User: The target is an HD domain-containing protein from metagenomes, possibly just one domain of it. The binder is a nanobody, numbered sequentially along its chain.

Target: MIYNDEIFDILFDVLEGTQGIVQMDEHHPEGDVFNHSLQVLYWAFKETDDTDLILAAMLHDIGKAENSLGHEKIAIELLKDHVSVKTLWLIEHHMRIWYLILGEMRRLGKVRYLIRHPWLPELVQLARWDKLGRNPRRIIKYDRQYIKDRLNKCVERKYIIN

Starting nanobody: QVQLVESGGGLVQAGGSLRLSCAASGYTSSRYSMGWYRQAPGKERELVAGILVGLGSPYYADSVKGRFTISRDNAKNTVYLQMNSLKPEDTAVYYCAAREYGPGGKTYWGQGTQVTVSS

The predicted pose of the binder on its target:
């Protein structure tokens, strides 16, 4: 569960503002940022009940509403008081994990940090969904109440970090 | 419909300070962001700082973090950029931007204000 309904609604309004932000490079054939975010969320809903990971999937590109350059840092600043440390960590590292997977990471200290991190499996899942969420033929139409209902059904103790 | 009124630019010596203001009018929603971008000659426009109205969380470009502070006066729908410890590389035209949240939300730009930092 995210902190409360008002914060979720504000964050989702920001996310919806990424509709029509077209990414014209070879890495984003699916069209706009909002559709990409919902495709990643679709895979998360299909494969996990971890609400921290689901929120990371939904929100990882939210900073692009403000600026494409440095969007992951913008996302961290927007979210840091409103989501869990796990969600923030996943968003922070989701782009760099591909360098590790491909054997291209040159800083050995960074490699050791990621390999040993207890949230590495979730990070790898998020990276996979991020890649899968680039299907130009898939349109995901979730309304915010459906997303809220799905998050509430992910049974966790009341200490789910928001 | 939405109008942005900027003020506060000018010429200042390196190490000095300036305060930019941007007042927004014509908004019907309390859910928008406001921020500052800058463009130096021959360079692309870049983000300087921003704030989400409703969340209150500021964000900064790395190049200005610790020197610039963005703040908001809720009663006036105005954002300020306090620029301290100015450097010649901060010289640029500074643009206020406002962005409405939600589908079909638009971005509005001010006309820009020149900031010049002399050595």
């Amino acid at each position: 569960m995210i902190y409360n309904d008002e914060i979720f609604d504000i964050l989702f309004d920001v996310l919806e503002g990424t509709q029509g932000i077209v990414q014209m490079d070879e890495h984003h054939p699916e069209g706009d940022v909002f559709n990409h975010s919902l495709q990643v969320l679709y895979w998360a809903f299909k494969e996990t009940d971890d609400t921290d990971l689901i929120l990371a999937a939904m929100l990882h590109d939210i900073g692009k509403a403000e600026n494409s350059l440095g969007h992951e840092k913008i996302a961290i600043e927007l979210l840091k008081d409103h989501v869990s440390v796990k969600t923030l960590w996943l968003i922070e590292h989701h782009m760099r994990i591909w360098y590790l997977i491909l054997g291209e990471m040159r800083r050995l200290g960074k490699v050791r940090y990621l390999i040993r991190h207890p949230w590495l499996p979730e990070l790898v899942q998020l990276a996979r969904w991020d890649k899968l969420g680039r299907n130009p033929r898939r349109i995901i139409k979730y309304d915010r109440q459906y997303i809220k209902d799905r998050l509430n059904k992910c049974v966790e103790r009341k200490y789910i970090i928001n | 419909q939405v109008q942005l009124v900027e003020s506060g630019g000018g010429l200042v010596q390196a190490g000095g300070s300036l305060r930019l203001s941007c007042a927004a009018s014509g908004y019907t929603s309390s859910r928008y962001s406001m921020g500052w971008y800058r463009q130096a000659p021959g360079k692309e426009r870049e983000l300087v700082a921003g704030i989400l109205v409703g969340l209150g969380s500021p964000y900064y470009a790395d190049s200005v973090k610790g020197r610039f502070t963005i703040s908001r006066d809720n009663a006036k729908n105005t954002v300020y950029l306090q620029m301290n410890s100015l450097k010649p590389e901060d010289t640029a035209v500074y643009y206020c931007a406002a962005r409405e949240y939600g589908p079909g939300g638009k971005t509005y730009w001010g006309q820009g204000t020149q900031v010049t930092v002399s050595s």

What is the site like?

Expert: It is mostly helical. The target offers hydrophobic I10, L11, V14, I74 and L78, acidic D13, E66 and E77, basic K73, and loop residues N67 and H82. The nanobody meets them with all three CDRs and some framework. Every structure and outcome here is computed, with binding judged from a modelled interface and never measured.

User: Does the nanobody bind worse after L52Q/L55V?

Expert: Yes, it is predicted to bind far worse. In the starting CDR2, L52 rests against target V14 and L78, and L55 against I10 and H82. The mutant has no reliable pose. A polar glutamine and a shorter valine probably cover this hydrophobic patch poorly. The start remains the working design.

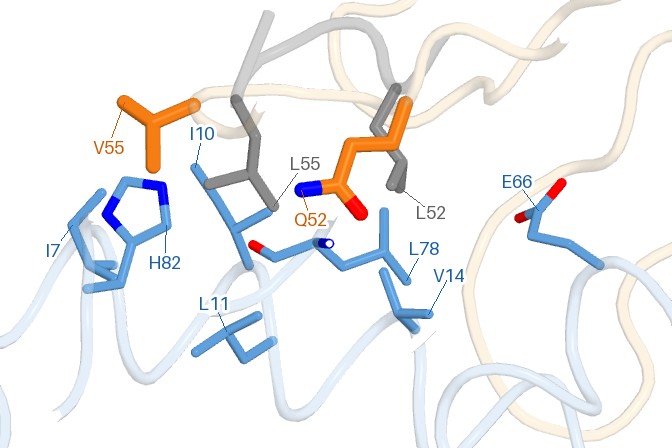
L52Q/L55V laid onto the earlier pose near target I10, V14, L78 and H82, with old side chains gray, new ones orange and target residues blue. Each close-up shows one of several predicted models, with close polar atoms joined by dashes; the text follows the consensus of the predictions, so the two can differ.

User: Is R31V/L52M a stronger or weaker binder than the working design?

Expert: Much weaker in the prediction, with no dependable placement. Valine cannot keep the salt bridge from R31, in CDR1, to target D13. Methionine is hydrophobic but more flexible than L52 and may fit V14 and L78 less well. Either could be responsible.

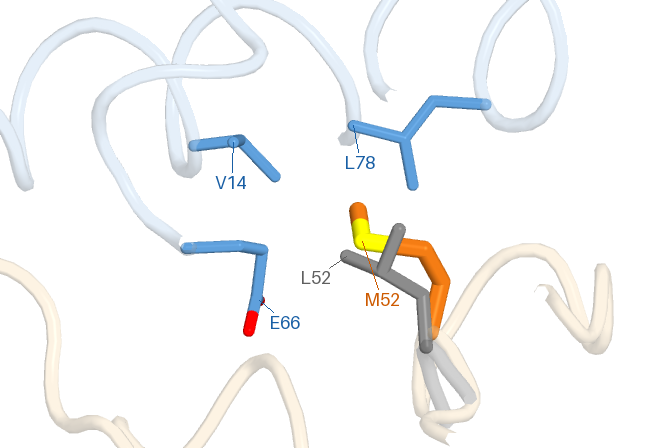
L52M beside target V14, E66 and L78.

User: True or false: Y101R/P103N would boost affinity.

Expert: False; predicted affinity falls sharply. In CDR3, Y101 lies against target D13 and V14, and P103 against E16. The mutant's pose is uncertain. Arginine might seem suited to acidic neighbors, but losing the aromatic ring or proline's rigidity may cost more.

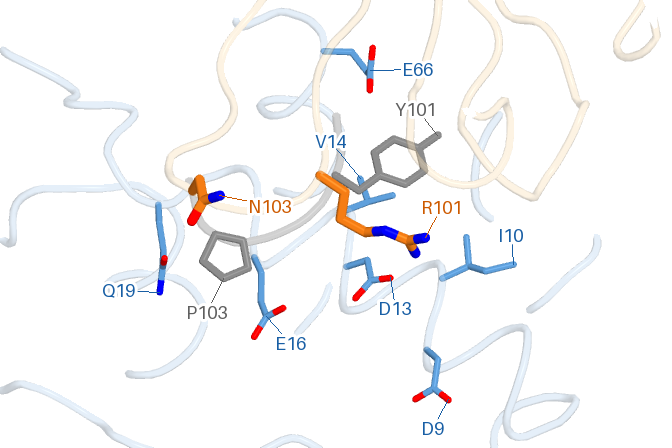
Y101R/P103N laid onto the earlier pose near target D13, V14 and E16.

User: Does Y32A/S33T make it a worse binder?

Expert: No, it is predicted to bind better and becomes the working design. Position 32 of CDR1 has no steady contact either way. T33 keeps serine's hydrogen bond to target E66 and adds packing there, plausibly through its extra methyl group. Binder L55 gains target L11, and Y101 gains G17 and A65. Meanwhile, CDR3 gives up hydrogen bonds from R99 and G102 to the backbone of target G17 and D13 respectively, and P103 leaves E16. Neither substitution can take sole credit.

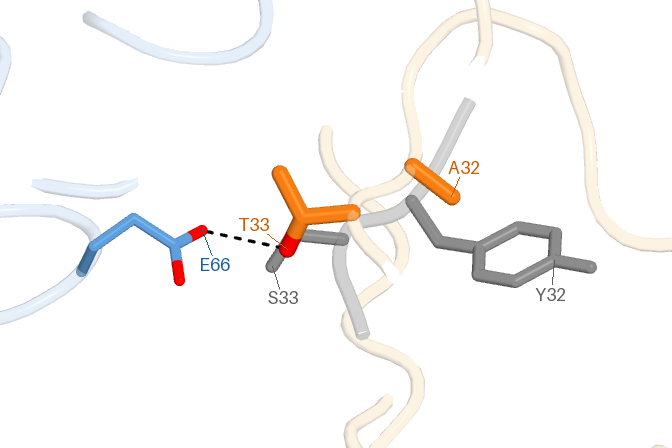
Y32A/S33T with target E66.

User: Is A32Y/Y101V stronger or weaker?

Expert: Weaker, as modelled. The restored Y32 still has no steady contact. Binder Y101 packs against target D13, V14, G17 and A65 and hydrogen-bonds to E66 and the A65 backbone, whereas valine keeps only the D13 and V14 packing. T33 also loses its bond to E66. Binder R99 gains a salt bridge to E66 and P103 returns to E16, but these apparently cannot compensate.

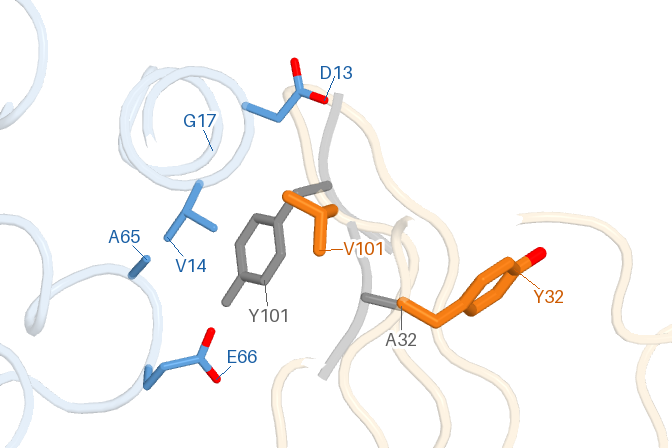
A32Y/Y101V with target D13, V14, G17, A65 and E66.

User: True or false: L52P/L55G would raise affinity.

Expert: False; expected affinity drops steeply, and no convincing pose emerges. In the working design, L52 covers target I10, V14 and L78, while L55 covers I7, I10, L11 and H82. Proline constrains the backbone and glycine has no side chain, so much of that cover is probably lost.

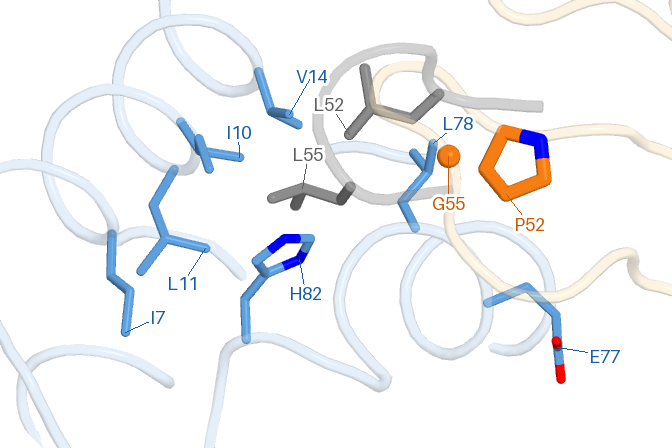
L52P/L55G near target I7, I10, L11, V14, L78 and H82.

User: Is binding worse with L52S/G54I?

Expert: Yes, far worse by prediction. Small, polar S52 only grazes target L78. In CDR2, I54 packs against target I10, which glycine scarcely reaches, but the pose shifts and binder Y101 loses G17, A65 and its bond to E66. New polar contacts, including a salt bridge from binder R99 to E66, do not appear to offset the lost packing.

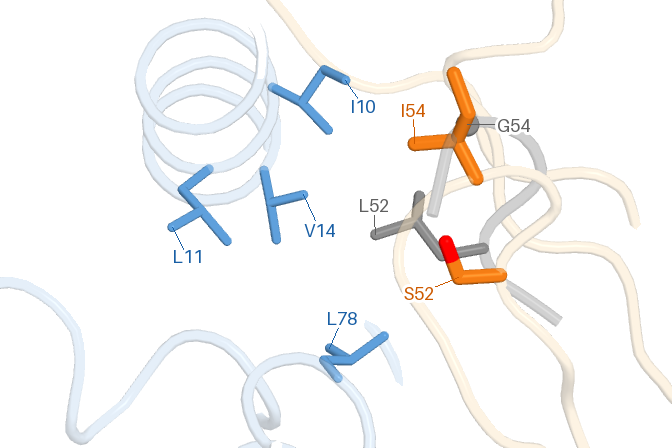
L52S/G54I near target I10, L11, V14 and L78.

User: Does L55I/R99I come out stronger or weaker?

Expert: Far weaker in the model, which cannot place it reliably. R99, in CDR3, packs against target E66 and hydrogen-bonds to the backbone of A65 and E66, bonds an isoleucine side chain cannot make. At 55, isoleucine branches closer to the backbone than leucine and may fit the target's I10 and L11 differently.

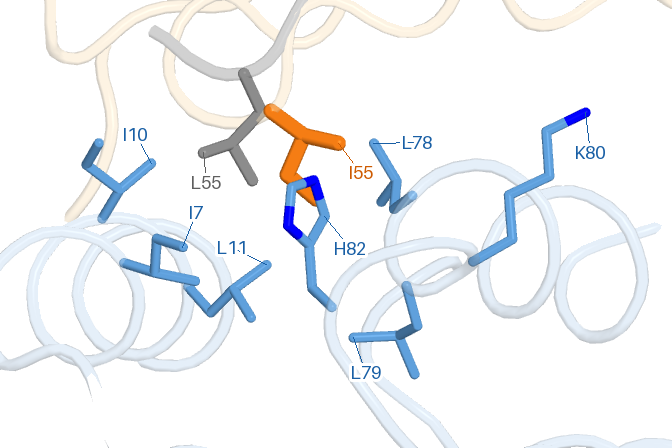
L55I laid onto the earlier pose near target I7, I10, L11 and H82.

User: True or false: L55V/G102Y would improve affinity.

Expert: False; computed affinity goes down a long way, and the pose is unresolved. Valine shortens the binder's reach toward target I7, I10, L11 and H82. G102 only brushes target D13, but a bulky tyrosine could crowd or reshape CDR3.

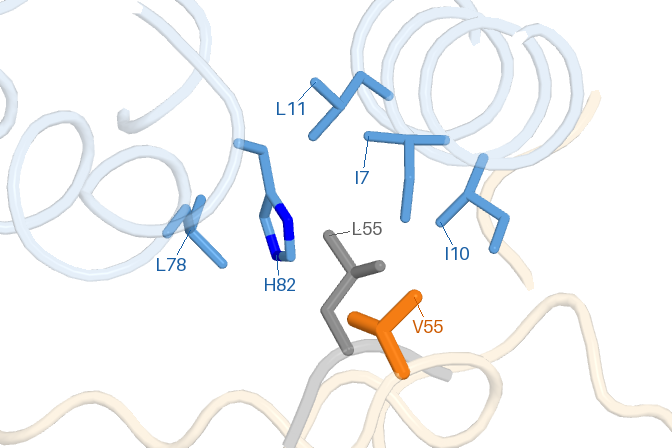
L55V near target I7, I10, L11, L78 and H82.

User: Does the binder get worse with R99M/Y101N?

Expert: Yes, it is expected to bind much worse, with no trustworthy pose. Both original residues hydrogen-bond to target A65 and E66. Methionine lacks arginine's charge and donor groups, and asparagine lacks tyrosine's reach and ring, so CDR3 probably loses its hold there.

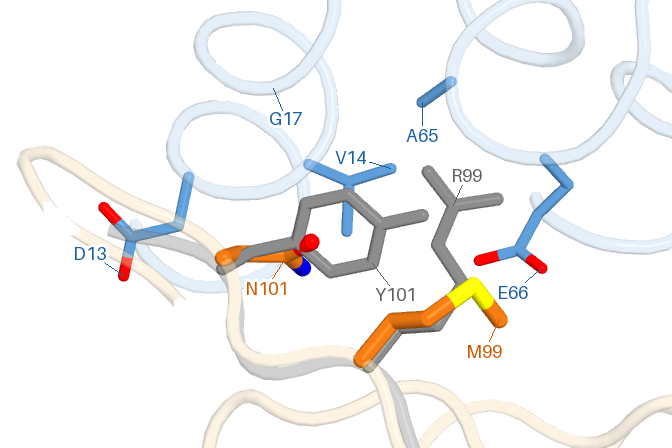
R99M/Y101N laid onto the earlier pose near target D13, V14, G17, A65 and E66.

User: Is L52F/Y101V the stronger or the weaker binder?

Expert: The weaker by a wide predicted margin. Valine again removes the ring and hydroxyl that serve target A65 and E66. The earlier Y101V mutant keeps a pose and this one has no firm placement, hinting that phenylalanine fits poorly against target I10, V14 and L78, although the two also differ at binder position 32.

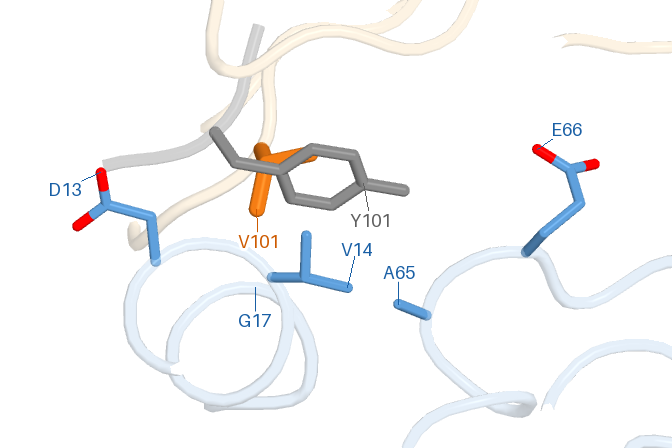
Y101V near target D13, V14, G17, A65 and E66.

User: True or false: G54N/Y59L would increase affinity.

Expert: False; modelled affinity falls heavily, and the pose is in doubt. Y59, in CDR2, lies across target E66, I74, E77 and L78 and hydrogen-bonds to E66. Leucine offers neither that broad face nor a hydroxyl. N54 would also put a polar group near the target's hydrophobic I10.

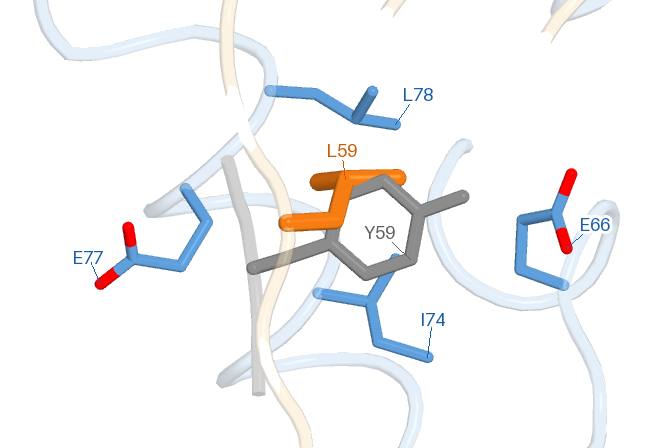
Y59L near target E66, I74, E77 and L78.

User: Does L55N/Y59V leave it binding worse?

Expert: Yes, much worse in the prediction, and it docks differently. N55 leaves the target's I7, I10, L11 and H82 for a faint contact with D81. V59 retains only target E77, with no bond to E66. Together, the leucine and tyrosine likely help set the nanobody's orientation.

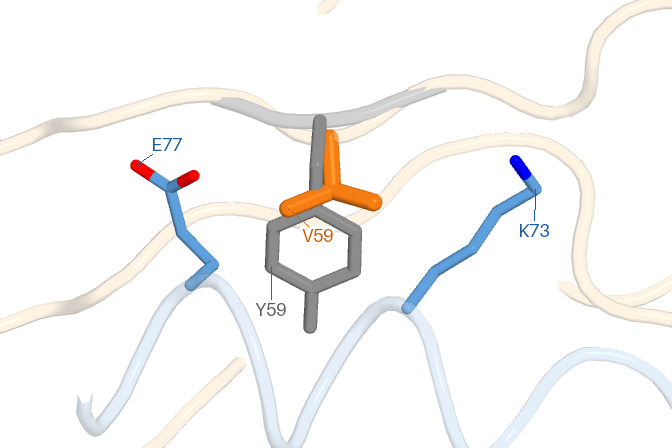
Y59V with target K73 and E77, the old binder laid onto the new pose.

User: Is P58T/E100Q stronger or weaker?

Expert: Stronger, as predicted, and it becomes the working design. Position 58 in CDR2 only skims target E77 before and after, and position 100 in CDR3 has no steady contact. Binder R99 gains a salt bridge to E66, while L52 loses V14. Removing a negative charge near an acidic site may help, but the substituted residues' own contacts do not explain the gain.

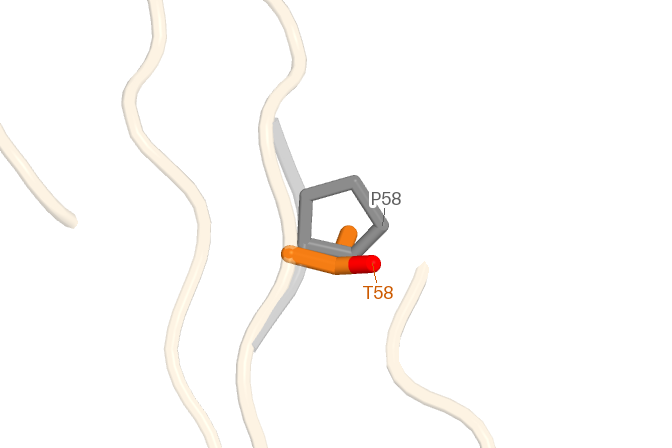
P58T, with no target residue close enough to be drawn.

User: True or false: L52F/L55Y would strengthen binding.

Expert: False; predicted affinity is far lower. F52 keeps target L78 but loses I10. Y55 touches I10, L78 and H82 but loses I7 and L11. Binder S57 and Y59 both come away from L78. The larger rings seem to disrupt the fit, suggesting that shape matters here as well as hydrophobicity.

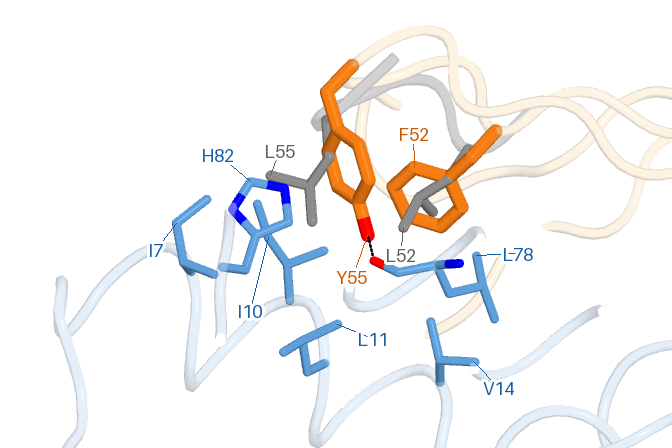
L52F/L55Y near target I7, I10, L11, V14, L78 and H82.

User: Is it a worse binder after R31H/V53I/G54A/G104N?

Expert: No, it is computed to bind better, and these substitutions are kept. H31 retains packing against target D9 and I10 and replaces the D13 salt bridge with a hydrogen bond. It also removes arginine's positive charge from beside target R144, possibly easing repulsion. A54 packs against I10, which glycine hardly touches. Binder positions 53 and 104 make no steady contact before or after. Binder R99 gains a hydrogen bond to the E66 backbone, and S57 loses L78. No single substitution can be credited.

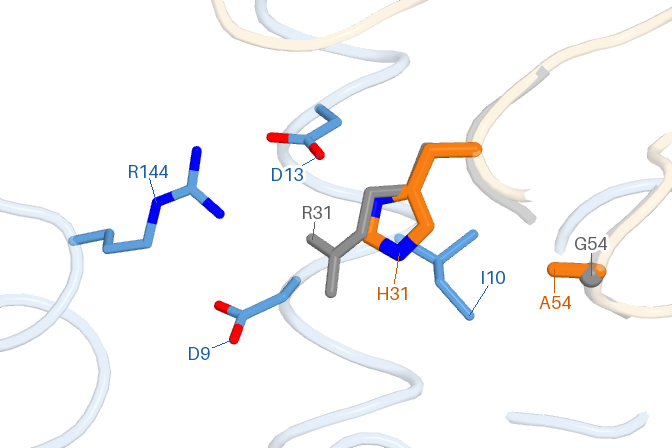
R31H and G54A near target D9, I10, D13 and R144.

User: Which design is best overall, and what does this target want?

Expert: The best carries R31H/Y32A/S33T/V53I/G54A/P58T/E100Q/G104N. It has a confidently modelled interface and is predicted to bind far better than the start.

Final nanobody: QVQLVESGGGLVQAGGSLRLSCAASGYTSSHATMGWYRQAPGKERELVAGILIALGSTYYADSVKGRFTISRDNAKNTVYLQMNSLKPEDTAVYYCAARQYGPNGKTYWGQGTQVTVSS

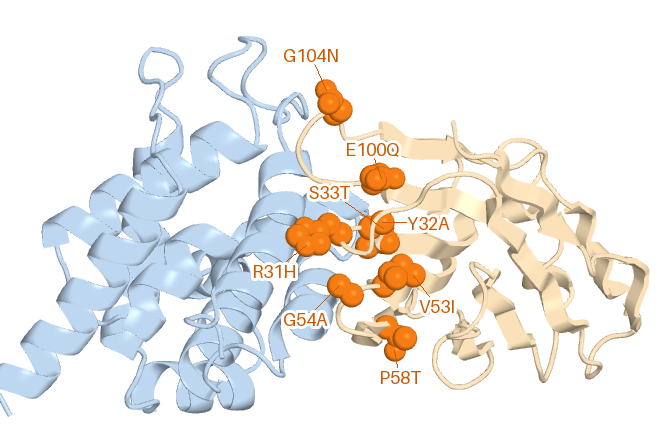
The whole final complex, with the target pale blue, the binder pale orange and side chains that differ from the start as orange spheres.

The predictions favor leucines at binder positions 52 and 55, covering target I10, L11, L78 and H82, with a small alanine at 54 beside them. They also favor surrounding target E66 with polar partners: hydroxyls from T33, Y59 and Y101, a positive charge from R99, and framework Y37 bonding to its backbone. The rings of Y59 and Y101 supply broad packing, the former against target I74, E77 and L78, the latter against D13, V14, G17 and A65.

At the edges, the favored design has H31 hydrogen-bonding to target D13, framework L47 against N67 and I74, and framework D62 paired with K73, though those framework residues are never varied.

The predictions argue against making either leucine smaller, polar, aromatic or differently branched, and against replacing Y59, R99 or Y101. Every mutant altering one of these positions fares worse, although always with another substitution alongside. The predicted gains come from keeping that core and adjusting the residues around it.